# Minibinder variants against an ABM domain-containing protein

Target, an ABM domain-containing protein: MIVEYIHYEIPGERQQEFEAAYNDAAKSLMSSVHCQKYELSHCVENPDLYILRIEWDSLDGHMKGFRGSREFGRFFDLVKPFFNDIQEMQHYEPTRVRGEK

Starting binder: NLEKLFEEKKAKMSPEERKQYEEAEKKYKELKERILKAKNLDPSIRRELERAWEDMIKNKPGVNIKGFLFFLDYFRDYLDLELNQ

This is the structural model for those sequences.
């Protein structure tokens, strides 16, 4: 399992549209056999910042499987106005340092 | 003139930063060439690519070279799907 973090900077006047676009695009994420979880979070300290956390079954599941799928085409169509607002995107391997209540 | 603005922008960069911008320009031009060769492609696809390039060159707030490189990779994958390869 691989975690993708995507950092966005979205001006306040576009934030409602941004969240709505991702709410619609989430359907395409959940339709992918490779996407296990998603979460869009709004930064408290800086209201223009968001982080999208996506859990993929593998790096190739995201980069080859999802991105080569019809679900990706629908996803991109819905969120493409915001892709140039990405500040950072990287994949992370979970370590043993994790917990749950 | 976007080309002139881009060259002026590159002239002020470190070698490392300039390399990222040159990579982005190469990828952008390759995608434009693929679009020009395509038949029956929705014109909005080309306009989206060109708008993203312009935003990056003109330093639109919230747009930077890292974000643009991510956009180009996503756009390439999207274009592959639209061309039914």
């Amino acid at each position: 399992m691989i975690v993708e973090y995507i950092h966005y900077e979205i001006p306040g006047e576009r934030q409602q549209e941004f969240e709505a676009a991702y709410n619609d695009a989430a359907k395409s994420l959940m339709s992918s056999v490779h996407c296990q979880k998603y979460e869009l979070s709004h930064c408290v300290e800086n209201p223009d910042l968001y982080i999208l956390r996506i859990e993929w079954d593998s790096l190739d599941g995201h980069m080859k499987g999802f991105r080569g799928s019809r679900e990706f085409g629908r996803f991109f169509d819905l969120v493409k106005p915001f892709f140039n607002d990405i500040q950072e995107m990287q994949h992370y391997e979970p370590t043993r340092v994790r917990g749950e209540k | 003139n976007l080309e002139k603005l881009f060259e002026e922008k590159k002239a002020k960069m470190s070698p490392e930063e300039r390399k990222q911008y040159e990579e982005a320009e190469k990828k952008y031009k390759e995608l434009k060439e693929r679009i020009l060769k395509a038949k029956n492609l929705d014109p909005s696809i080309r306009r989206e690519l060109e708008r993203a390039w312009e935003d990056m060159i003109k330093n639109k707030p919230g747009v930077n070279i890292k974000g643009f490189l991510f956009f180009l990779d996503y756009f390439r994958d999207y274009l592959d799907l639209e061309l039914n390869q």

All structures and binding effects described here were predicted by computation, and none was measured in an experiment.

## 1. D77T

Swapping binder D77 for threonine left predicted affinity about the same. The aspartate, on helix 4, had rested against target R67 and F72 and formed a salt bridge with R67. Threonine touched both residues without the bridge, while binder R51, F68 and F71 picked up contacts that may have offset the loss. The starting sequence remained the working design.

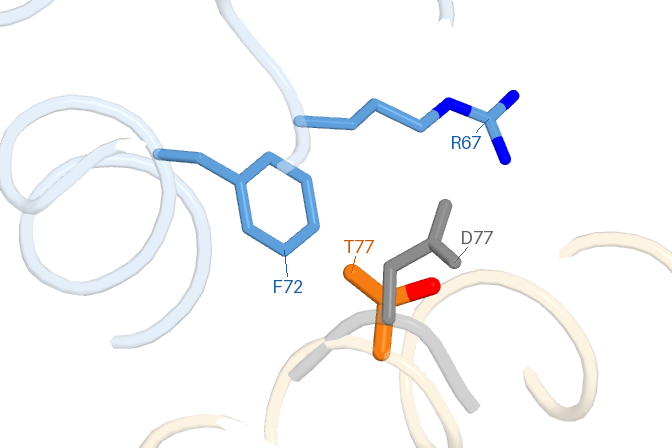
Binder D77T beside target R67 and F72, with the old side chain in gray, the new one in orange and target residues in blue. In every panel, a dashed line is a polar contact in that particular model; only those that persist from model to model count as bonds in the text.

## 2. Y74K

The Y74K candidate was a poorer predicted binder. From helix 4, the tyrosine had hydrogen-bonded to target E4 and R67 and nestled among R67, F72, F76, F83 and M89. The lysine version could not be placed reliably, though a charged, flexible chain seemed an unlikely substitute for a ring in such hydrophobic surroundings. Y74 stayed.

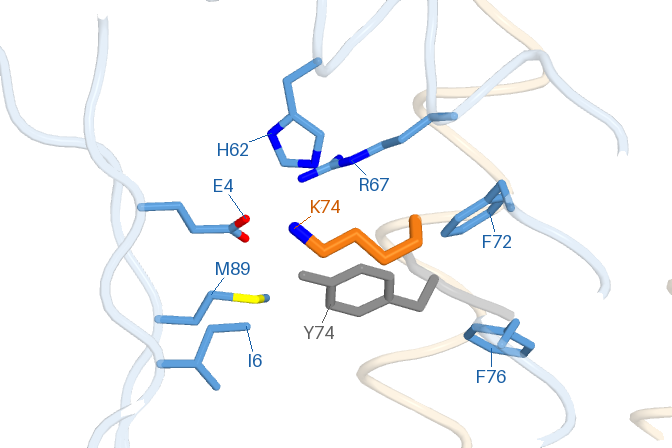
Binder Y74K among target residues including E4, R67, F72, F76 and M89.

## 3. N64D

Computed binding hardly moved with N64D, in the binder loop before helix 4. The asparagine's hydrogen bond to target Q87 gave way to a glancing contact with target N84. Binder K66 lost its salt bridge to target E88 but reached the backbone of Q87, and binder E48 gained a bridge to target K80. These changes may have cancelled out, and the swap was not kept.

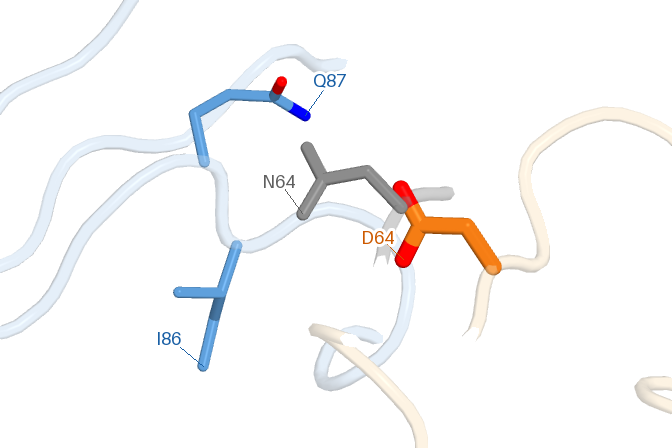
Binder N64D near target I86 and Q87.

## 4. F71Y

With F71Y, on binder helix 4, predicted affinity was much higher. Phenylalanine had touched only target F83, whereas tyrosine lay against F76, K80 and F83. A ring with a polar tip plausibly suited this border between aromatic residues and a lysine, although no hydrogen bond appeared for the hydroxyl. Binder E48 also formed a salt bridge with target K80, and binder N64 moved its hydrogen bonding from target Q87 to target N84. This candidate became the working design.

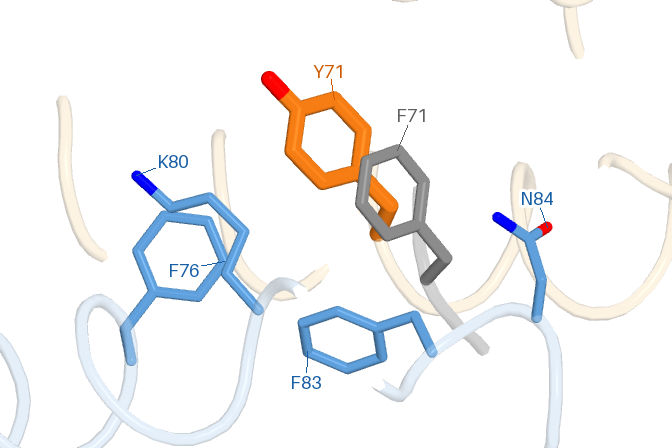
Binder F71Y with target F76, K80, F83 and N84.

## 5. L81I

L81I came out far behind the working design in the prediction. Near the end of binder helix 4, leucine had contacted target G68 and S69; isoleucine met G68 and F72 instead. Farther away, binder Y71 lost target K80, and binder N64 lost a backbone hydrogen bond to target N84. Since the two side chains are equal in size, shape was the likelier cause. The swap was dropped.

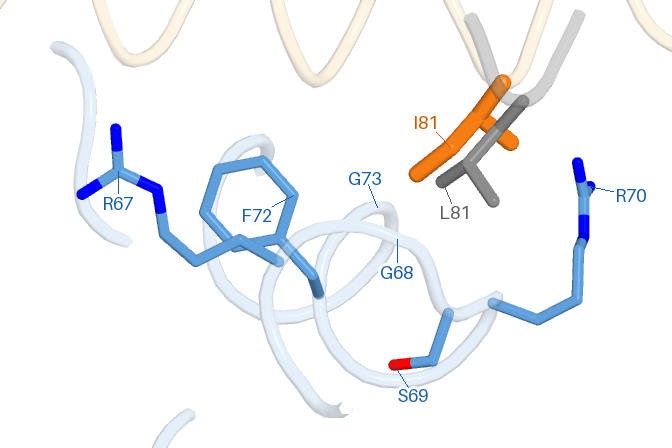
Binder L81I beside target residues including G68, S69 and F72.

## 6. Y74W

Predicted affinity decreased when binder Y74 became tryptophan. The larger ring kept target F72, F76 and M89 and reached F75 and V79, but gave up R67 and F83. Binder F70 also lost target F83, and Y71 lost target K80. The extra bulk may have unsettled the neighbouring rings, so the working design retained tyrosine.

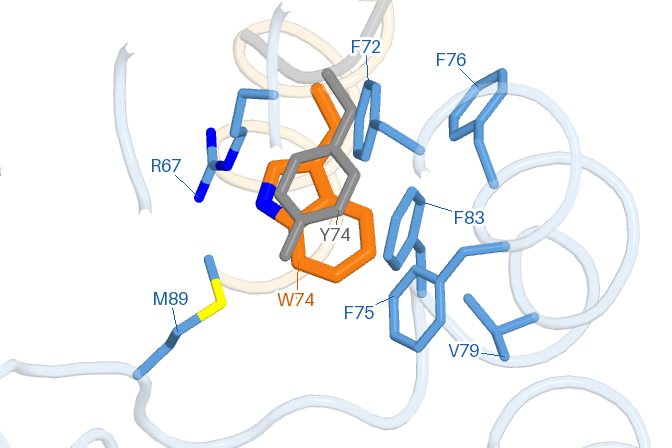
Binder Y74W among target R67, F72, F75, F76, V79, F83 and M89.

## 7. D73K

Reversing a charge on binder helix 4 with D73K sent computed binding sharply down. The aspartate had only grazed target R67, and the lysine candidate yielded no trustworthy arrangement of the complex. Repulsion was one possible reason, since the swap put another positive charge near an arginine already close to binder R76. D73 was kept.

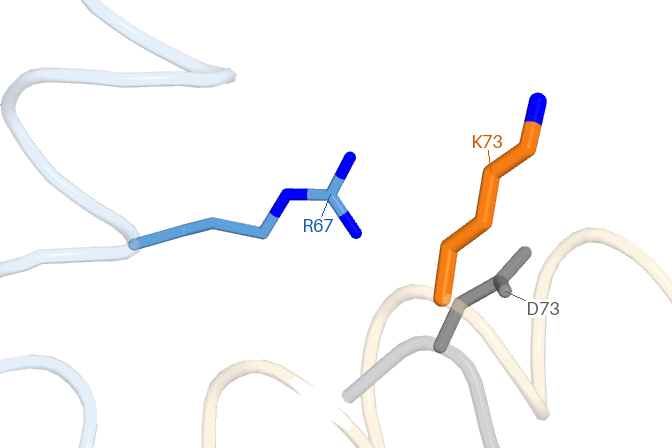
Binder D73K next to target R67.

## 8. N64Y

N64Y made a much poorer predicted binder and was set aside. In the working design, the asparagine had formed backbone hydrogen bonds with target N84. Tyrosine leaned on target I86 and Q87 instead, while binder K66 lost its bond to the Q87 backbone and binder E48 its salt bridge to target K80. The ring's new contacts apparently could not replace this polar network.

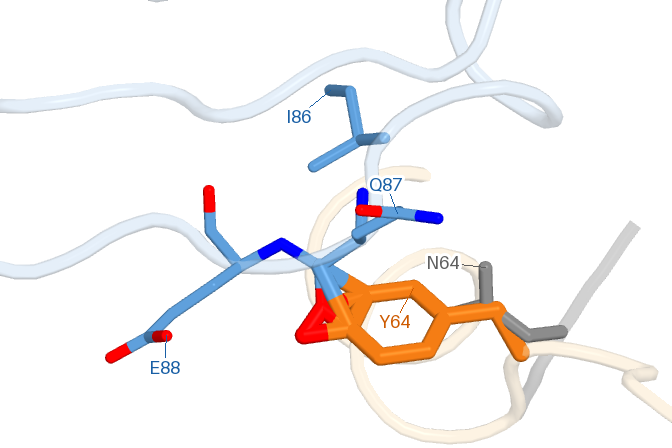
Binder N64Y near target I86, Q87 and E88, with the old binder laid onto the new pose.

## 9. Q85D

Predicted affinity was far lower with Q85D, at the binder's C-terminus. Glutamine had just brushed target R70, and aspartate found no lasting partner, so the local contacts did not explain the drop. Elsewhere, binder N64 traded its hydrogen bonds with target N84 for bonding to Q87, and binder K66 let go of the target backbone. The glutamine stayed.

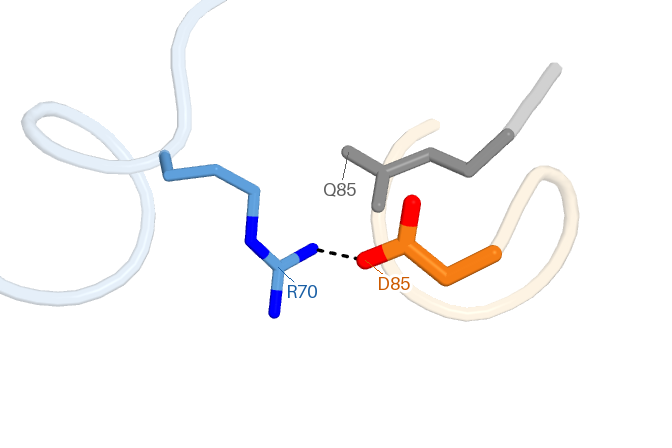
Binder Q85D with target R70.

## 10. D77N

The D77N candidate came out behind in the prediction. Asparagine still touched target F72, but replaced the salt bridge to R67 with hydrogen bonds to the backbone of target R67 and S69. The binder shifted, its F70 leaving target F83 for R67, F72 and F76. Because threonine had been tolerated in the starting binder, this displacement seemed a better explanation than lost charge alone. The swap was discarded.

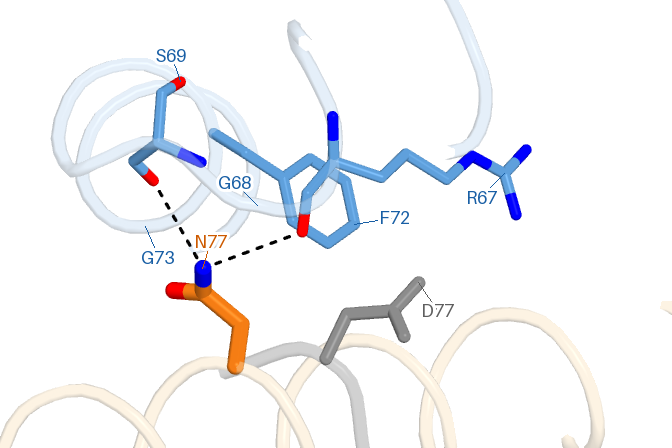
Binder D77N beside target R67, G68, S69, F72 and G73.

## 11. L81V

Computed binding went up with L81V. Valine touched target G68 and S69 just as leucine had, so the contacts offered no clear reason. Isoleucine, which also branches at the beta carbon, had fared much worse, suggesting that valine's smaller size suited this spot beside the target loop. V81 joined Y71 in the working design.

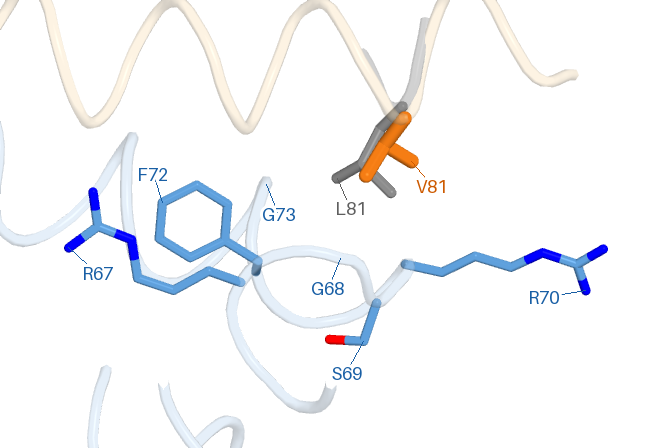
Binder L81V beside target residues including G68, S69 and F72.

## 12. D73H

Swapping binder D73 for histidine lowered predicted affinity greatly. The aspartate's contact with target R67 had again been marginal, and the histidine candidate could not be positioned with confidence. Histidine is mostly neutral, so this result and the lysine one together suggested that the negative charge itself was useful near R67. The working design was unchanged.

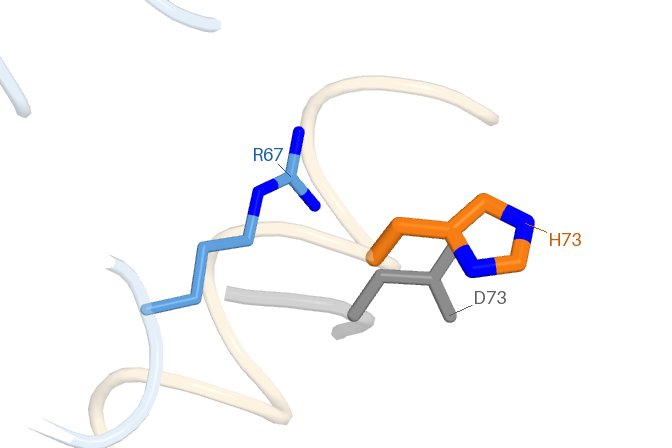
Binder D73H next to target R67.

## 13. D77Y

D77Y gave a far poorer predicted binder. The salt bridge to target R67 disappeared, and the ring spread across target S69, R70, F72 and G73. The binder moved, with its Y74 losing target R67 and F83 and its N64 losing a backbone hydrogen bond to target N84. As with asparagine, new local contacts seemed to come at the expense of the central aromatic fit. D77 remained.

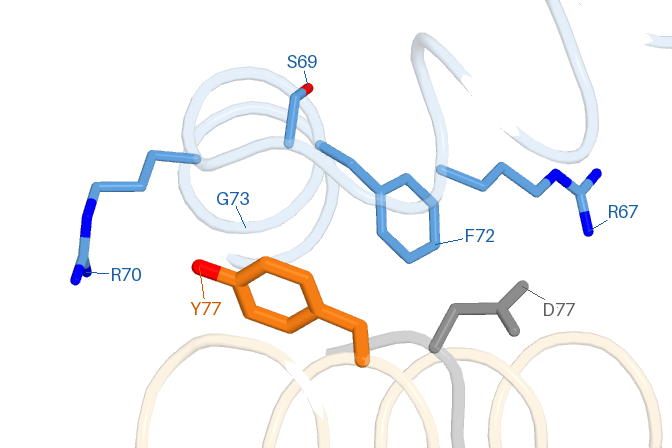
Binder D77Y with target R67, S69, R70, F72 and G73.

## 14. N64L

Computed binding went down steeply with N64L. The binder's asparagine had both touched and hydrogen-bonded to target N84, while leucine produced no dependable model of the complex. Aspartate had been tolerated in the starting binder and tyrosine had later done badly, so this loop position appeared to favor a small polar side chain. N64 was retained.

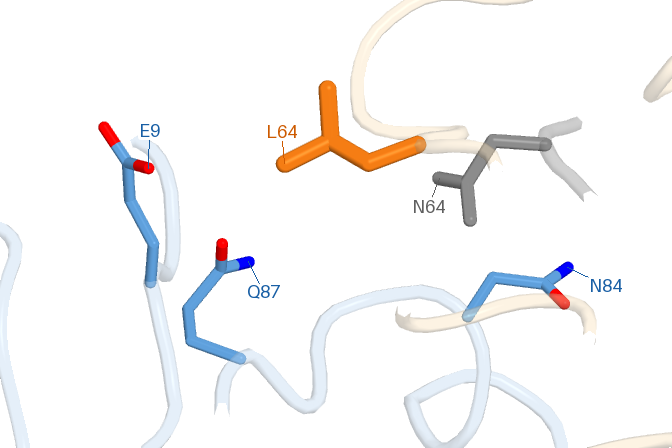
Binder N64L with target E9, N84 and Q87.

## 15. N84S

Replacing the binder's own N84 with serine made no appreciable difference to predicted affinity. Neither side chain held a persistent contact with the target from the C-terminal tail, consistent with a mild polar exchange outside the interface. The swap was not carried forward.

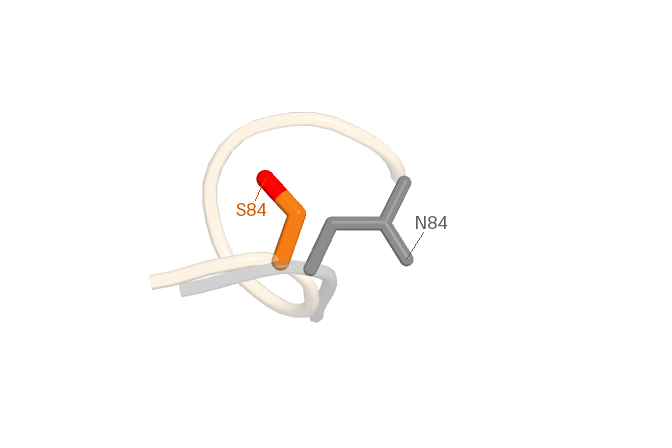
Binder N84S, with no target residue close enough to be drawn.

## 16. K66Q

K66Q came out about level in the prediction. On binder helix 4, lysine had hydrogen-bonded to the backbone of target Q87, whereas glutamine made no regular contact. Binder Y71 also slipped off target K80. Neither interaction therefore looked indispensable, though the working design kept its lysine.

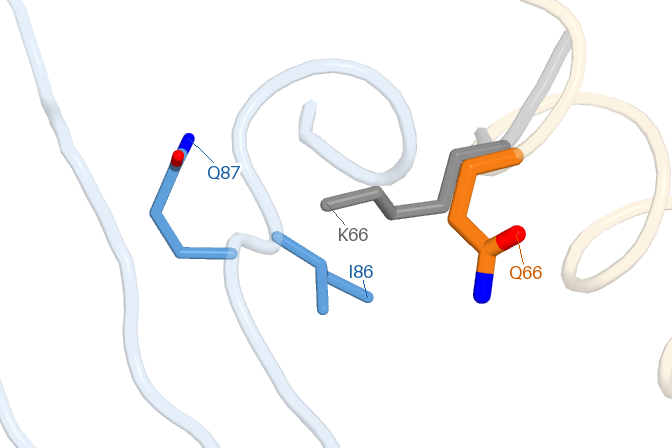
Binder K66Q near target I86 and Q87.

## 17. K66T

At the same position, K66T decreased predicted affinity by a wide margin and was dropped. Threonine scarcely reached target Q87. Binder N64 lost a backbone hydrogen bond to target N84, Y71 lost target K80, and V81 lost target S69. Glutamine had removed the charge at no evident cost, so threonine's short, branched shape, which is less favorable in helices, was the more plausible cause.

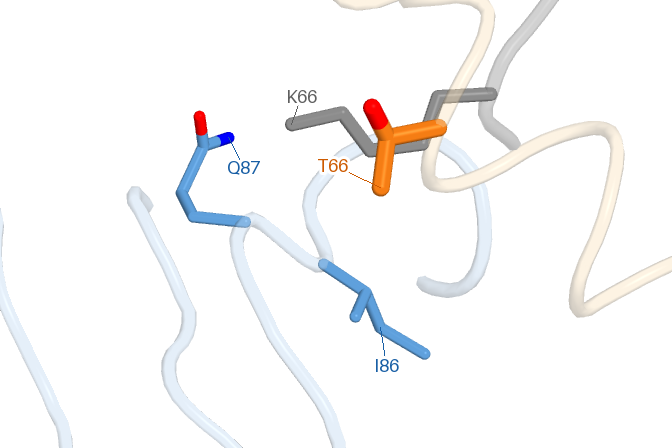
Binder K66T near target I86 and Q87.

## 18. K60A

The K60A candidate was a better predicted binder. Neither lysine nor alanine engaged the target steadily from this binder loop. Nearby, however, binder N64 gained a hydrogen bond to the backbone of target I86, and binder K66 formed a salt bridge with target E88. The benefit was probably indirect, perhaps through the way the loop settled. A60 entered the working design.

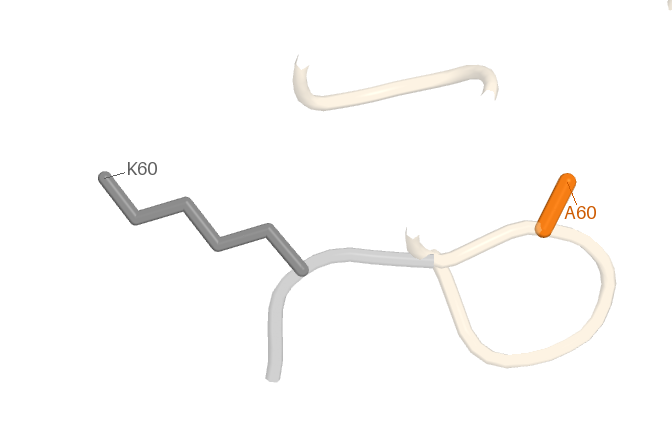
Binder K60A, with the old binder laid onto the new pose and no target residue near enough to be drawn.

## 19. Y71S

Predicted affinity was much lower after Y71S. Tyrosine had spanned target F76, K80 and F83, but serine reached only F83. Binder N64 also loosened its hold on target N84, and binder K66 lost its bond to the backbone of target Q87. A hydroxyl without the ring seemed unable to cover this patch, and Y71 stayed.

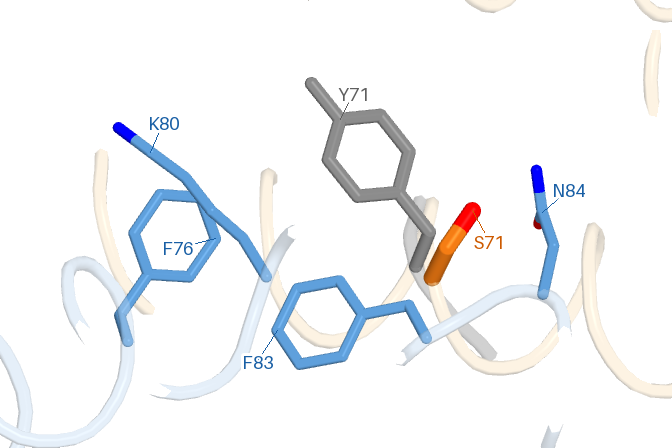
Binder Y71S with target F76, K80, F83 and N84.

## The resulting design and what the predictions favored

The best design carried K60A, F71Y and L81V, and it came out far ahead of the starting binder in the prediction, with a confidently modelled interface.

Final binder: NLEKLFEEKKAKMSPEERKQYEEAEKKYKELKERILKAKNLDPSIRRELERAWEDMIKNAPGVNIKGFLFYLDYFRDYLDVELNQ

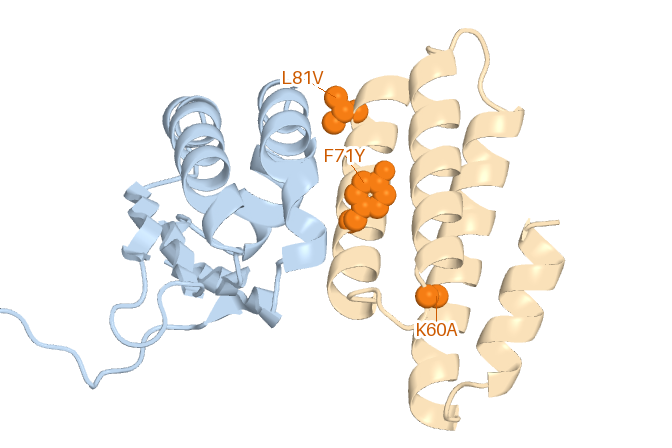
The whole final complex, with the target in pale blue, the binder in pale orange and the side chains changed by K60A, F71Y and L81V as orange spheres.

The predictions favored an aromatic face on binder helix 4, made of F70, Y71, Y74, F75 and Y78, laid over target F72, F76, F83, I86 and M89. Tyrosine did best at both positions tested on that face, beating phenylalanine and serine at 71 and lysine and tryptophan at 74.

On one side of this core, binder N64 hydrogen-bonded to the backbone of target N84 and I86, while binder E48 and K66 paired with target K80 and E88, respectively. The models preferred a small polar residue at 64, with tyrosine and leucine both costly. Position 66 accepted a long polar chain, lysine or glutamine, but not threonine. In the adjoining loop, alanine did better than lysine at 60 despite having no stable contact of its own.

On the other side, near target R67, the predictions favored aspartate at binder 73 over lysine or histidine. Aspartate also suited 77, where threonine was tolerated in the starting binder but asparagine and tyrosine shifted the binder and lowered predicted affinity. Position 81 did best with compact valine and worst with isoleucine, and an aspartate in place of the binder's terminal Q85 was strongly disfavored. As 73 and 85 showed, a faint contact did not make a position safe to change in these models.